# Varying a nanobody against a fungal WWE domain

The target was a WWE domain-containing protein from the fungal family Cunninghamellaceae, and the sequence used may represent only one domain. The binding site lay mainly across its strands, bordered by loops and part of a helix.

Target sequence: MANNAEWVYAMGSSWNRYDSSTIKQIEYLWMRNASGWIKSKSFHSDFIYIDTNDLSMTYGSYTYVIARRCA

Starting nanobody (VHH) sequence: QVQLQESGGGLVQAGGSLRLSCAASGRTTSSTDFGWFRKAPGKEREFVAAIESFDGSTYYADSVKGRFAFSRDNAKNTVYLQMNSLKPEDTAVYYCVAMARVKVGGGGSRTAMYWGQGTQVTVSS

Residues are numbered sequentially along each chain, without an antibody numbering scheme. All structures and binding effects described here were computed, and only experiments could confirm them.

The site offered the aromatic residues W37, F47 and Y49, the acidic pair D51 and D54, and the basic K39. In the starting model, the nanobody met it with framework residues and all three complementarity-determining regions (CDRs). Each trial modified the best design so far, called the parent, and was compared with it.

## Trial 1: R101N + S109E

The CDR3 substitutions R101N + S109E were predicted to diminish binding. In the parent, binder R101 formed salt bridges with target D51 and D54, while binder S109 only grazed D54. The variant could not be placed reliably, but removing a positive charge and adding a negative one plausibly suited this acidic patch poorly. The starting design remained the parent.

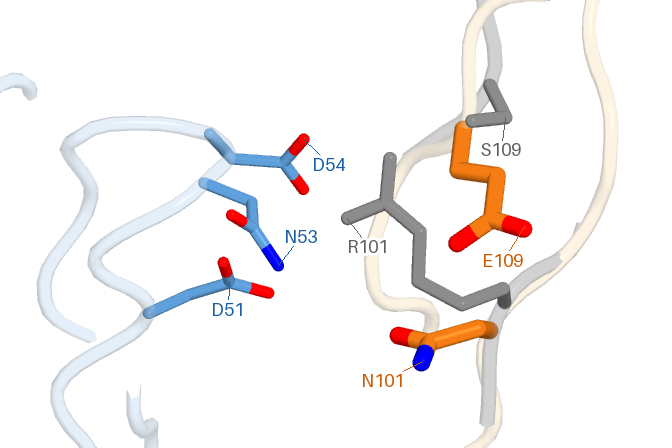
R101N + S109E near target D51, N53 and D54, with old side chains in gray, new ones in orange and target residues in blue. Each close-up shows one of several predicted models, with close polar atoms joined by dashes; a bond that most other predictions lack is treated as absent in the text.

## Trial 2: F54P + M99Y

F54P + M99Y underperformed in silico and was discarded. Binder F54 in CDR2 had rested against target R32 and A34, and binder M99 in CDR3 against target W37 and Y49. No dependable binding geometry emerged. Proline may have distorted its loop, or the rigid tyrosine may have fitted less easily than flexible methionine.

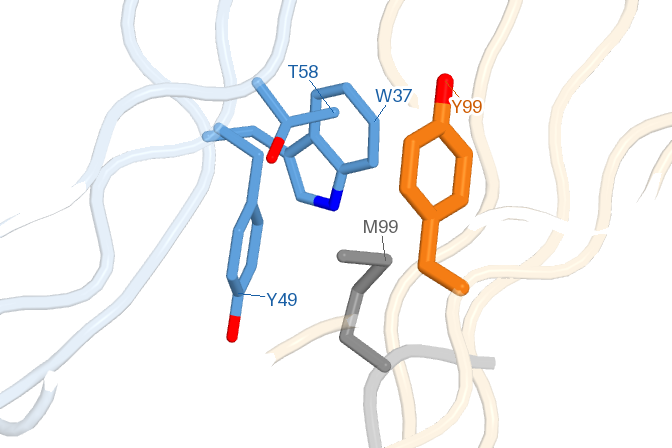
M99Y beside target W37, Y49 and T58.

## Trial 3: F34Y + F54I

F34Y + F54I was predicted to be tolerated, performing about as well as the parent, which was retained. Binder position 34 in CDR1 brushed target W37 with either ring. Isoleucine at binder position 54 gave up the packing against target R32 and A34, keeping only a faint contact with R32. This suggested that the phenylalanine was dispensable, although the substitutions could have offset each other.

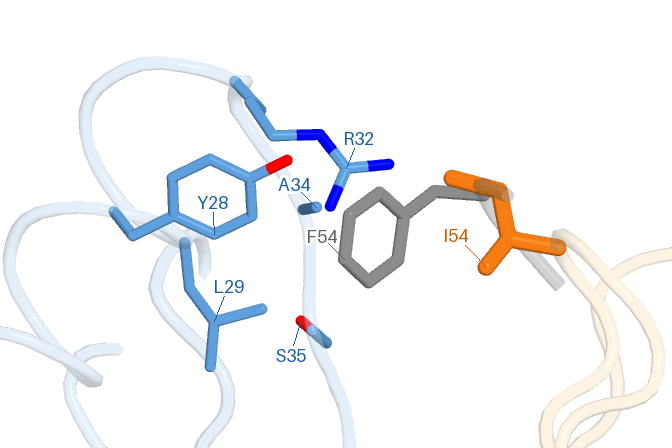
F54I near target Y28, L29, R32 and A34.

## Trial 4: M99Y + S109R

Combining M99Y + S109R was predicted to be damaging, and neither was kept. Arginine might have complemented target D54, which binder S109 had skimmed, but the new contacts were uncertain. As in trial 2, tyrosine replaced the methionine lying against target W37 and Y49, making M99Y a common suspect.

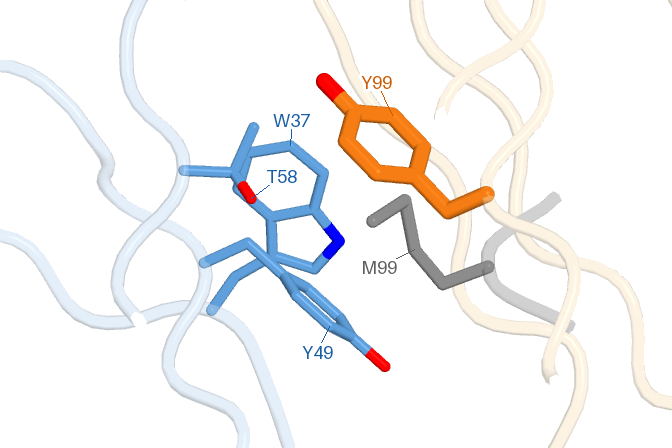
M99Y with target W37, Y49 and T58.

## Trial 5: D33G + F34Y

The CDR1 pair D33G + F34Y underperformed in silico and was dropped. Binder D33 had packed against target Y49 and hydrogen-bonded to it, and glycine has no side chain to offer. Although the variant's position was unresolved, the earlier tolerance of a pair containing F34Y made D33G the likelier cause.

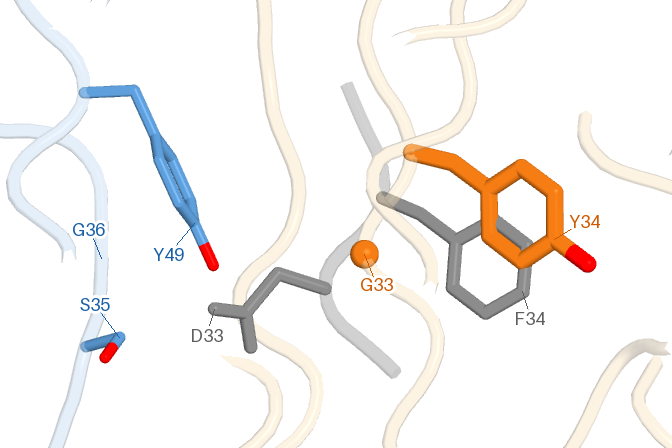
D33G + F34Y near target S35, G36 and Y49.

## Trial 6: D55F + T111N

D55F + T111N was predicted to diminish binding, so the parent stood. Binder D55 in CDR2 had no persistent target contact, whereas binder T111 in CDR3 made a hydrogen bond to target D51 and a backbone hydrogen bond to target D54. Asparagine is also polar, but its different shape may have upset this arrangement. The model was too uncertain to tell.

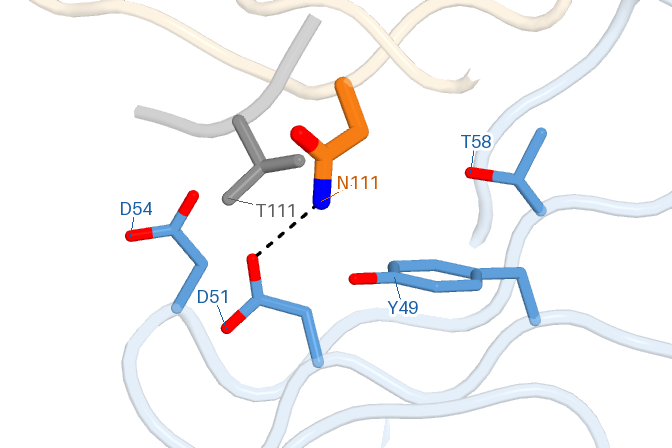
T111N beside target Y49, D51 and D54.

## Trial 7: M99F + M113Q

With M99F + M113Q, the design underperformed in silico and was set aside. Both of these CDR3 methionines had lain against target W37, with binder M99 also reaching target Y49. Making one rigid and the other polar may have spoiled the fit around the tryptophan, though no reliable complex showed this.

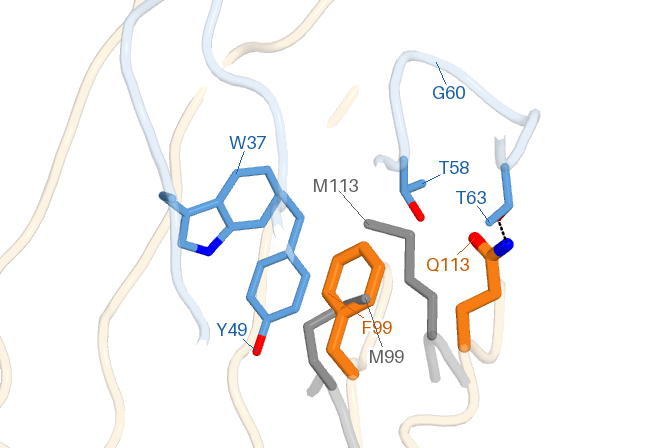
M99F + M113Q near target W37, Y49 and T58.

## Trial 8: D33F + M99Y

D33F + M99Y was predicted to be severely damaging and was rejected. Both original binder residues had contacted target Y49. The variant had no trustworthy placement, but phenylalanine cannot reproduce aspartate's hydrogen bonding, and the added rings may have crowded an already aromatic surface.

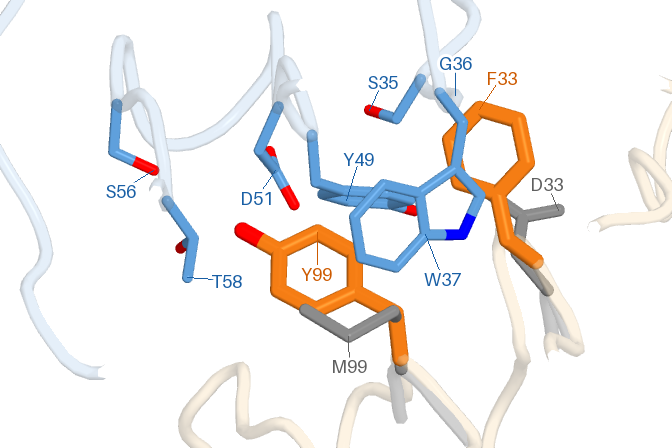
D33F + M99Y, superimposed on the parent's pose, near target W37, Y49 and D51.

## Trial 9: A50Y + R101H

A50Y + R101H underperformed in silico and went no further. The small binder A50 in CDR2 had sat directly against target W37, where a tyrosine might not fit. Histidine, shorter than arginine and mostly neutral, was unlikely to maintain the salt bridges to target D51 and D54. With the new geometry unsettled, either explanation remained possible.

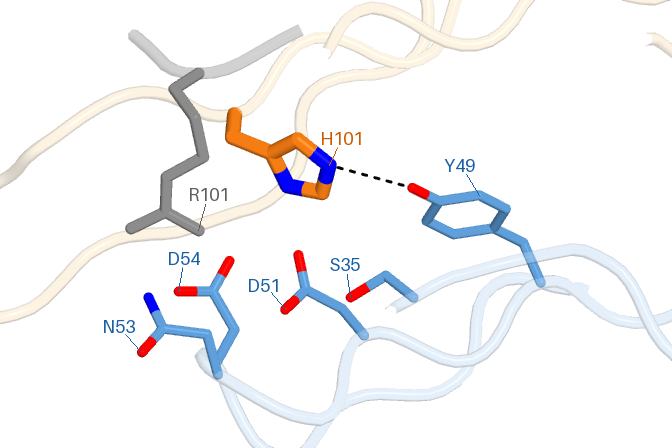
R101H near target Y49, D51, N53 and D54.

## Trial 10: F34R + R101T

The substitutions F34R + R101T were predicted to diminish binding and were not retained. Threonine removed the charge facing target D51 and D54. Binder F34 had scarcely reached target W37, so arginine there may instead have disturbed the nanobody's own packing. Neither inference could be checked against a dependable structure.

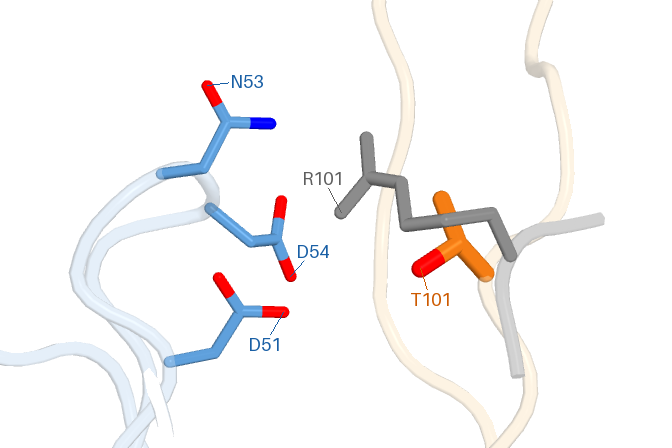
R101T beside target D51, N53 and D54.

## Trial 11: D33Y + E52M

D33Y + E52M was predicted to be damaging, leaving the starting design as the parent. Binder E52 in CDR2 had rested on target G36 and hydrogen-bonded to the backbone of target W37. The variant's contacts were undetermined, but methionine probably forfeited that bond, while tyrosine may have disrupted the one between binder D33 and target Y49.

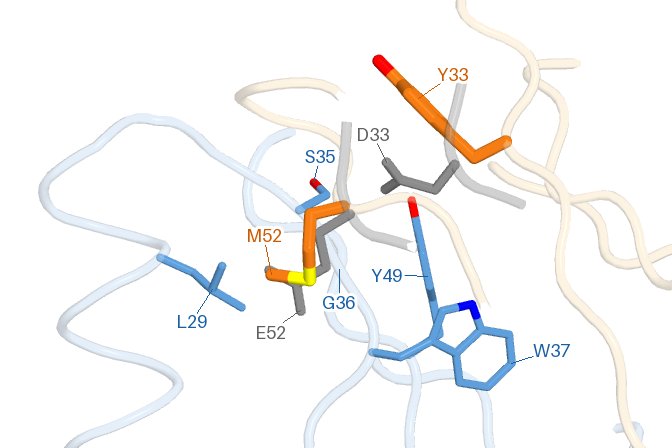
D33Y + E52M near target G36, W37 and Y49.

## Trial 12: E52N + S109Y

E52N + S109Y outperformed the parent in silico by a wide margin. Binder N52 preserved the packing against target G36 and the hydrogen bond to the backbone of target W37, and it added packing against W37. Binder Y109, like the serine before it, only grazed target D54.

The contacts pointed toward position 52, where a short, neutral amide could plausibly satisfy the backbone without the cost of burying a charge. Neither substitution was tested alone, however. Both were carried forward in the new parent.

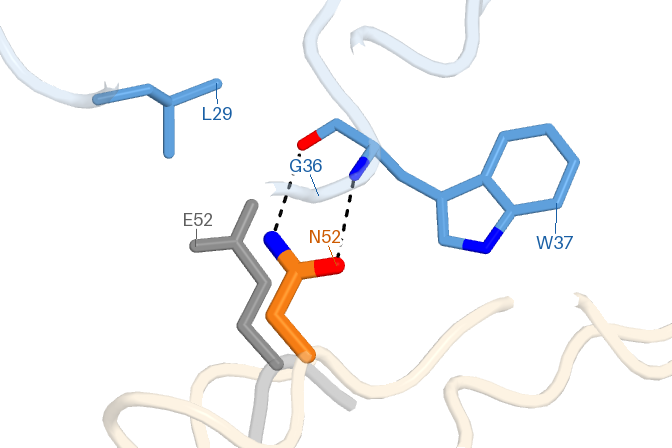
E52N beside target L29, G36 and W37.

## Trial 13: N52V + R101H

Relative to the new parent, N52V + R101H was predicted to diminish binding sharply and was discarded. Valine's side chain cannot hydrogen-bond to the backbone of target W37, and histidine probably weakened the attraction to target D51 and D54. Polar contacts may thus have suffered in separate parts of the site, although the variant could not be positioned with confidence.

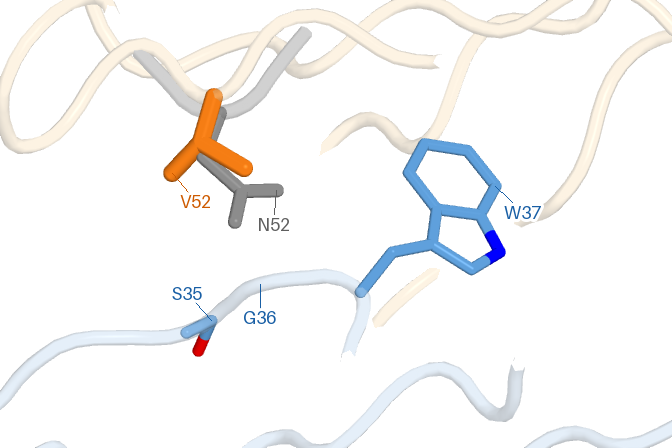
N52V near target S35, G36 and W37.

## Trial 14: T58I + M113Q

T58I + M113Q was predicted to boost binding, and this variant became the parent. Binder position 58 in CDR2 made no lasting target contact before or after. Binder M113 had packed against target W37 and T58, whereas Q113 merely brushed the target's T58.

Contacts also shifted elsewhere. Binder D33 and V97 gained packing against target W37, and binder Y109 gained a backbone hydrogen bond to target N53. Binder F37 and N52 lost their packing against target W37, as did binder M99 against target T58. The benefit may have come from this resettling, but the contacts did not clearly explain it or identify the substitution responsible.

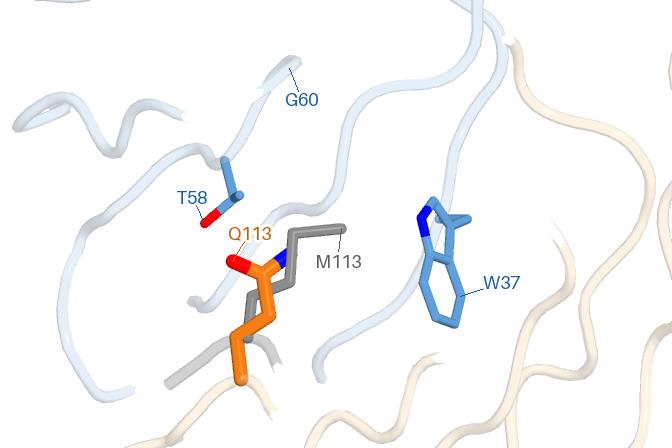
M113Q near target W37, T58 and G60.

## Trial 15: D33S + M99F

D33S + M99F greatly underperformed in silico and was dropped. Binder S33 lost the aspartate's hydrogen bond to target Y49 and its packing against target W37 and Y49. Binder F99 still met both rings and also reached target T58. Binder F37 and N52 regained contact with target W37 as binder V97 lost it, and binder Q113 hydrogen-bonded to target T58. The added contacts evidently did not compensate, perhaps because those of D33 mattered more.

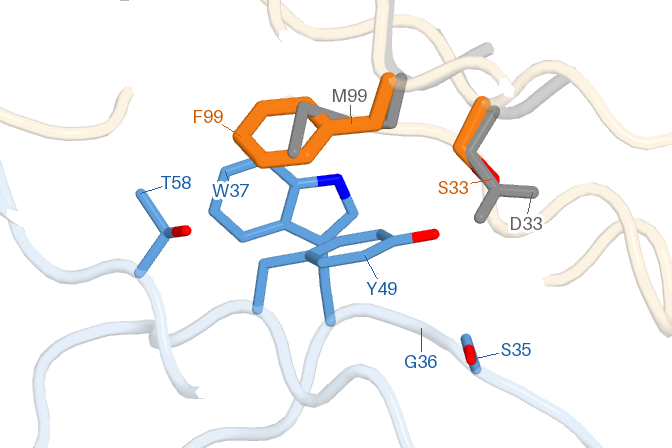
D33S + M99F beside target W37, Y49 and T58.

## Trial 16: D33S + G35E

In CDR1, D33S + G35E was predicted to be highly damaging, and the parent was kept. Serine again replaced the aspartate that engaged target W37 and Y49. Binder G35 had lain just within reach of W37, so glutamate may have forced bulk and charge into a tight space. No reliable arrangement was obtained.

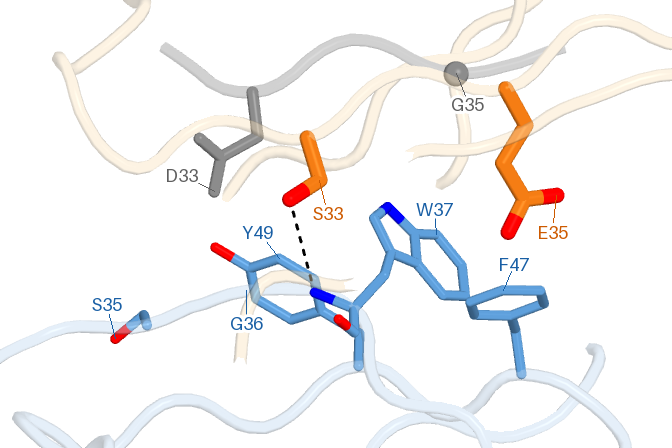
D33S + G35E near target W37, F47 and Y49.

## Trial 17: N52M + R110N

N52M + R110N was predicted to diminish binding substantially and was rejected. Binder M52 packed against target G36 and W37 but lacked the hydrogen bond to the W37 backbone. New packing of binder F37 against target W37, and of binder T111 against target Y49, did not rescue the design. The missing bond was a plausible cause. However, although binder position 110 in CDR3 only skimmed target D54 in either form, losing its positive charge could also have mattered.

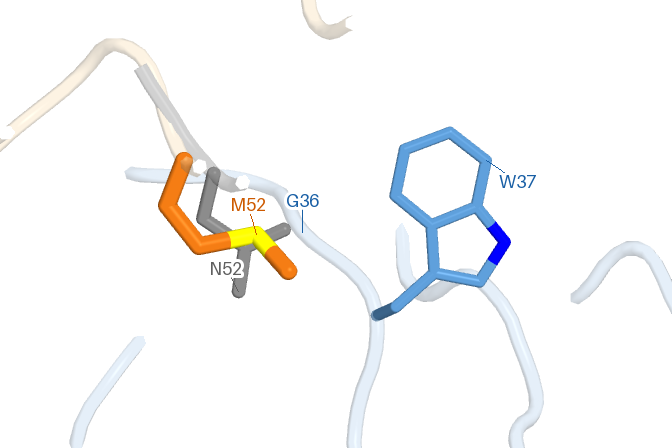
N52M beside target G36 and W37.

## Trial 18: D33Y + N52Q

The pair D33Y + N52Q underperformed heavily in silico and was not adopted. Its binding geometry remained unclear. Glutamine kept the amide of binder N52, but its extra length may have misaligned it with the backbone of target W37. Tyrosine at binder position 33 could equally have crowded target W37 and Y49.

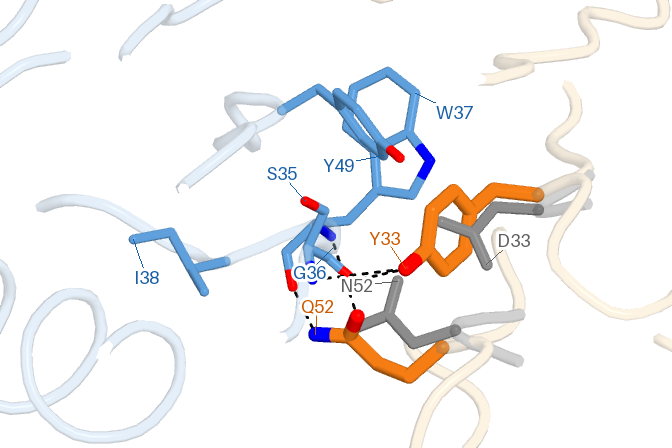
D33Y + N52Q near target G36, W37 and Y49.

## Trial 19: M99K + Q113M

M99K + Q113M was predicted to be damaging, so the parent was unchanged. Binder K99 kept contact with target Y49 and gained packing and a hydrogen bond with target T58, but lost target W37. The restored binder M113 packed against W37, as did binder F37 and N52, and binder R101 gained a salt bridge to target D54.

Meanwhile, the contacts that binder D33, V97 and Y109 had acquired in trial 14 disappeared. This reversal hinted that position 113 influenced how the nanobody sat, although placing lysine's charge beside the aromatic patch may also have been costly.

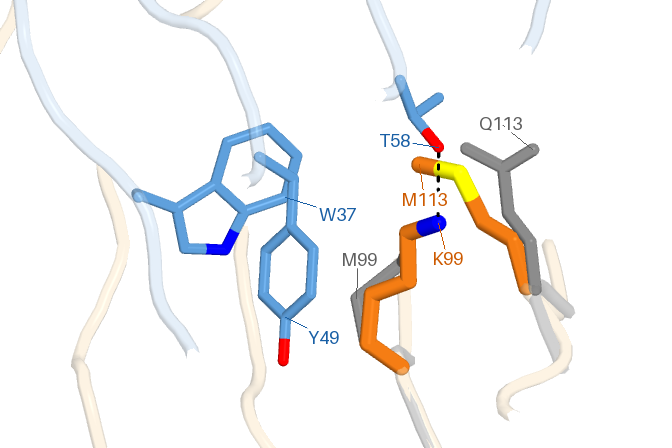
M99K + Q113M beside target W37, Y49 and T58.

## The final design and what the target favors

The best design was the variant from trial 14, carrying E52N + T58I + S109Y + M113Q. It far outperformed the starting nanobody in silico, and its interface was modelled with confidence.

Final sequence: QVQLQESGGGLVQAGGSLRLSCAASGRTTSSTDFGWFRKAPGKEREFVAAINSFDGSIYYADSVKGRFAFSRDNAKNTVYLQMNSLKPEDTAVYYCVAMARVKVGGGGYRTAQYWGQGTQVTVSS

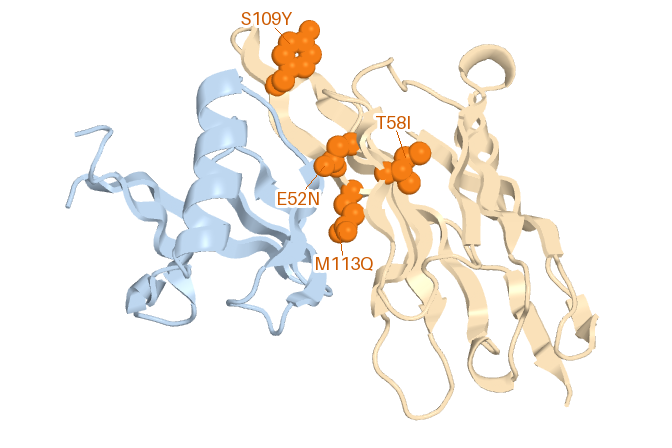
The final complex, with the target in pale blue, the binder in pale orange and side chains that differ from the start as orange spheres.

The predictions favored a close, largely nonpolar fit around target W37, supplied by binder F47, A50, V97 and the flexible M99. Beside it, they favored short polar side chains: binder D33 hydrogen-bonding to target Y49, and binder N52 to the backbone of target W37.

Farther out, the aromatic binder residues F47 and Y59 covered target F47, and binder D62 paired with target K39, although binder K65 brought a like charge close to that lysine. Binder T111 hydrogen-bonded to target D51 and D54, and binder Y109 to target N53, partly through backbone groups. Binder F54 lay against target Y28, L29 and A34, though isoleucine had appeared acceptable there. Arginine remained the safest choice at binder position 101, since every variant replacing it underperformed, even though its salt bridges were not among the final contacts.

Because substitutions came in pairs, these preferences remain inferences. On that evidence, the predictions argue against replacing binder D33, placing a ring or lysine at position 99, using a nonpolar or longer side chain at position 52, or removing positive charge near the target's acidic patch. They favor preserving well-placed hydrogen bonds over simply adding packing.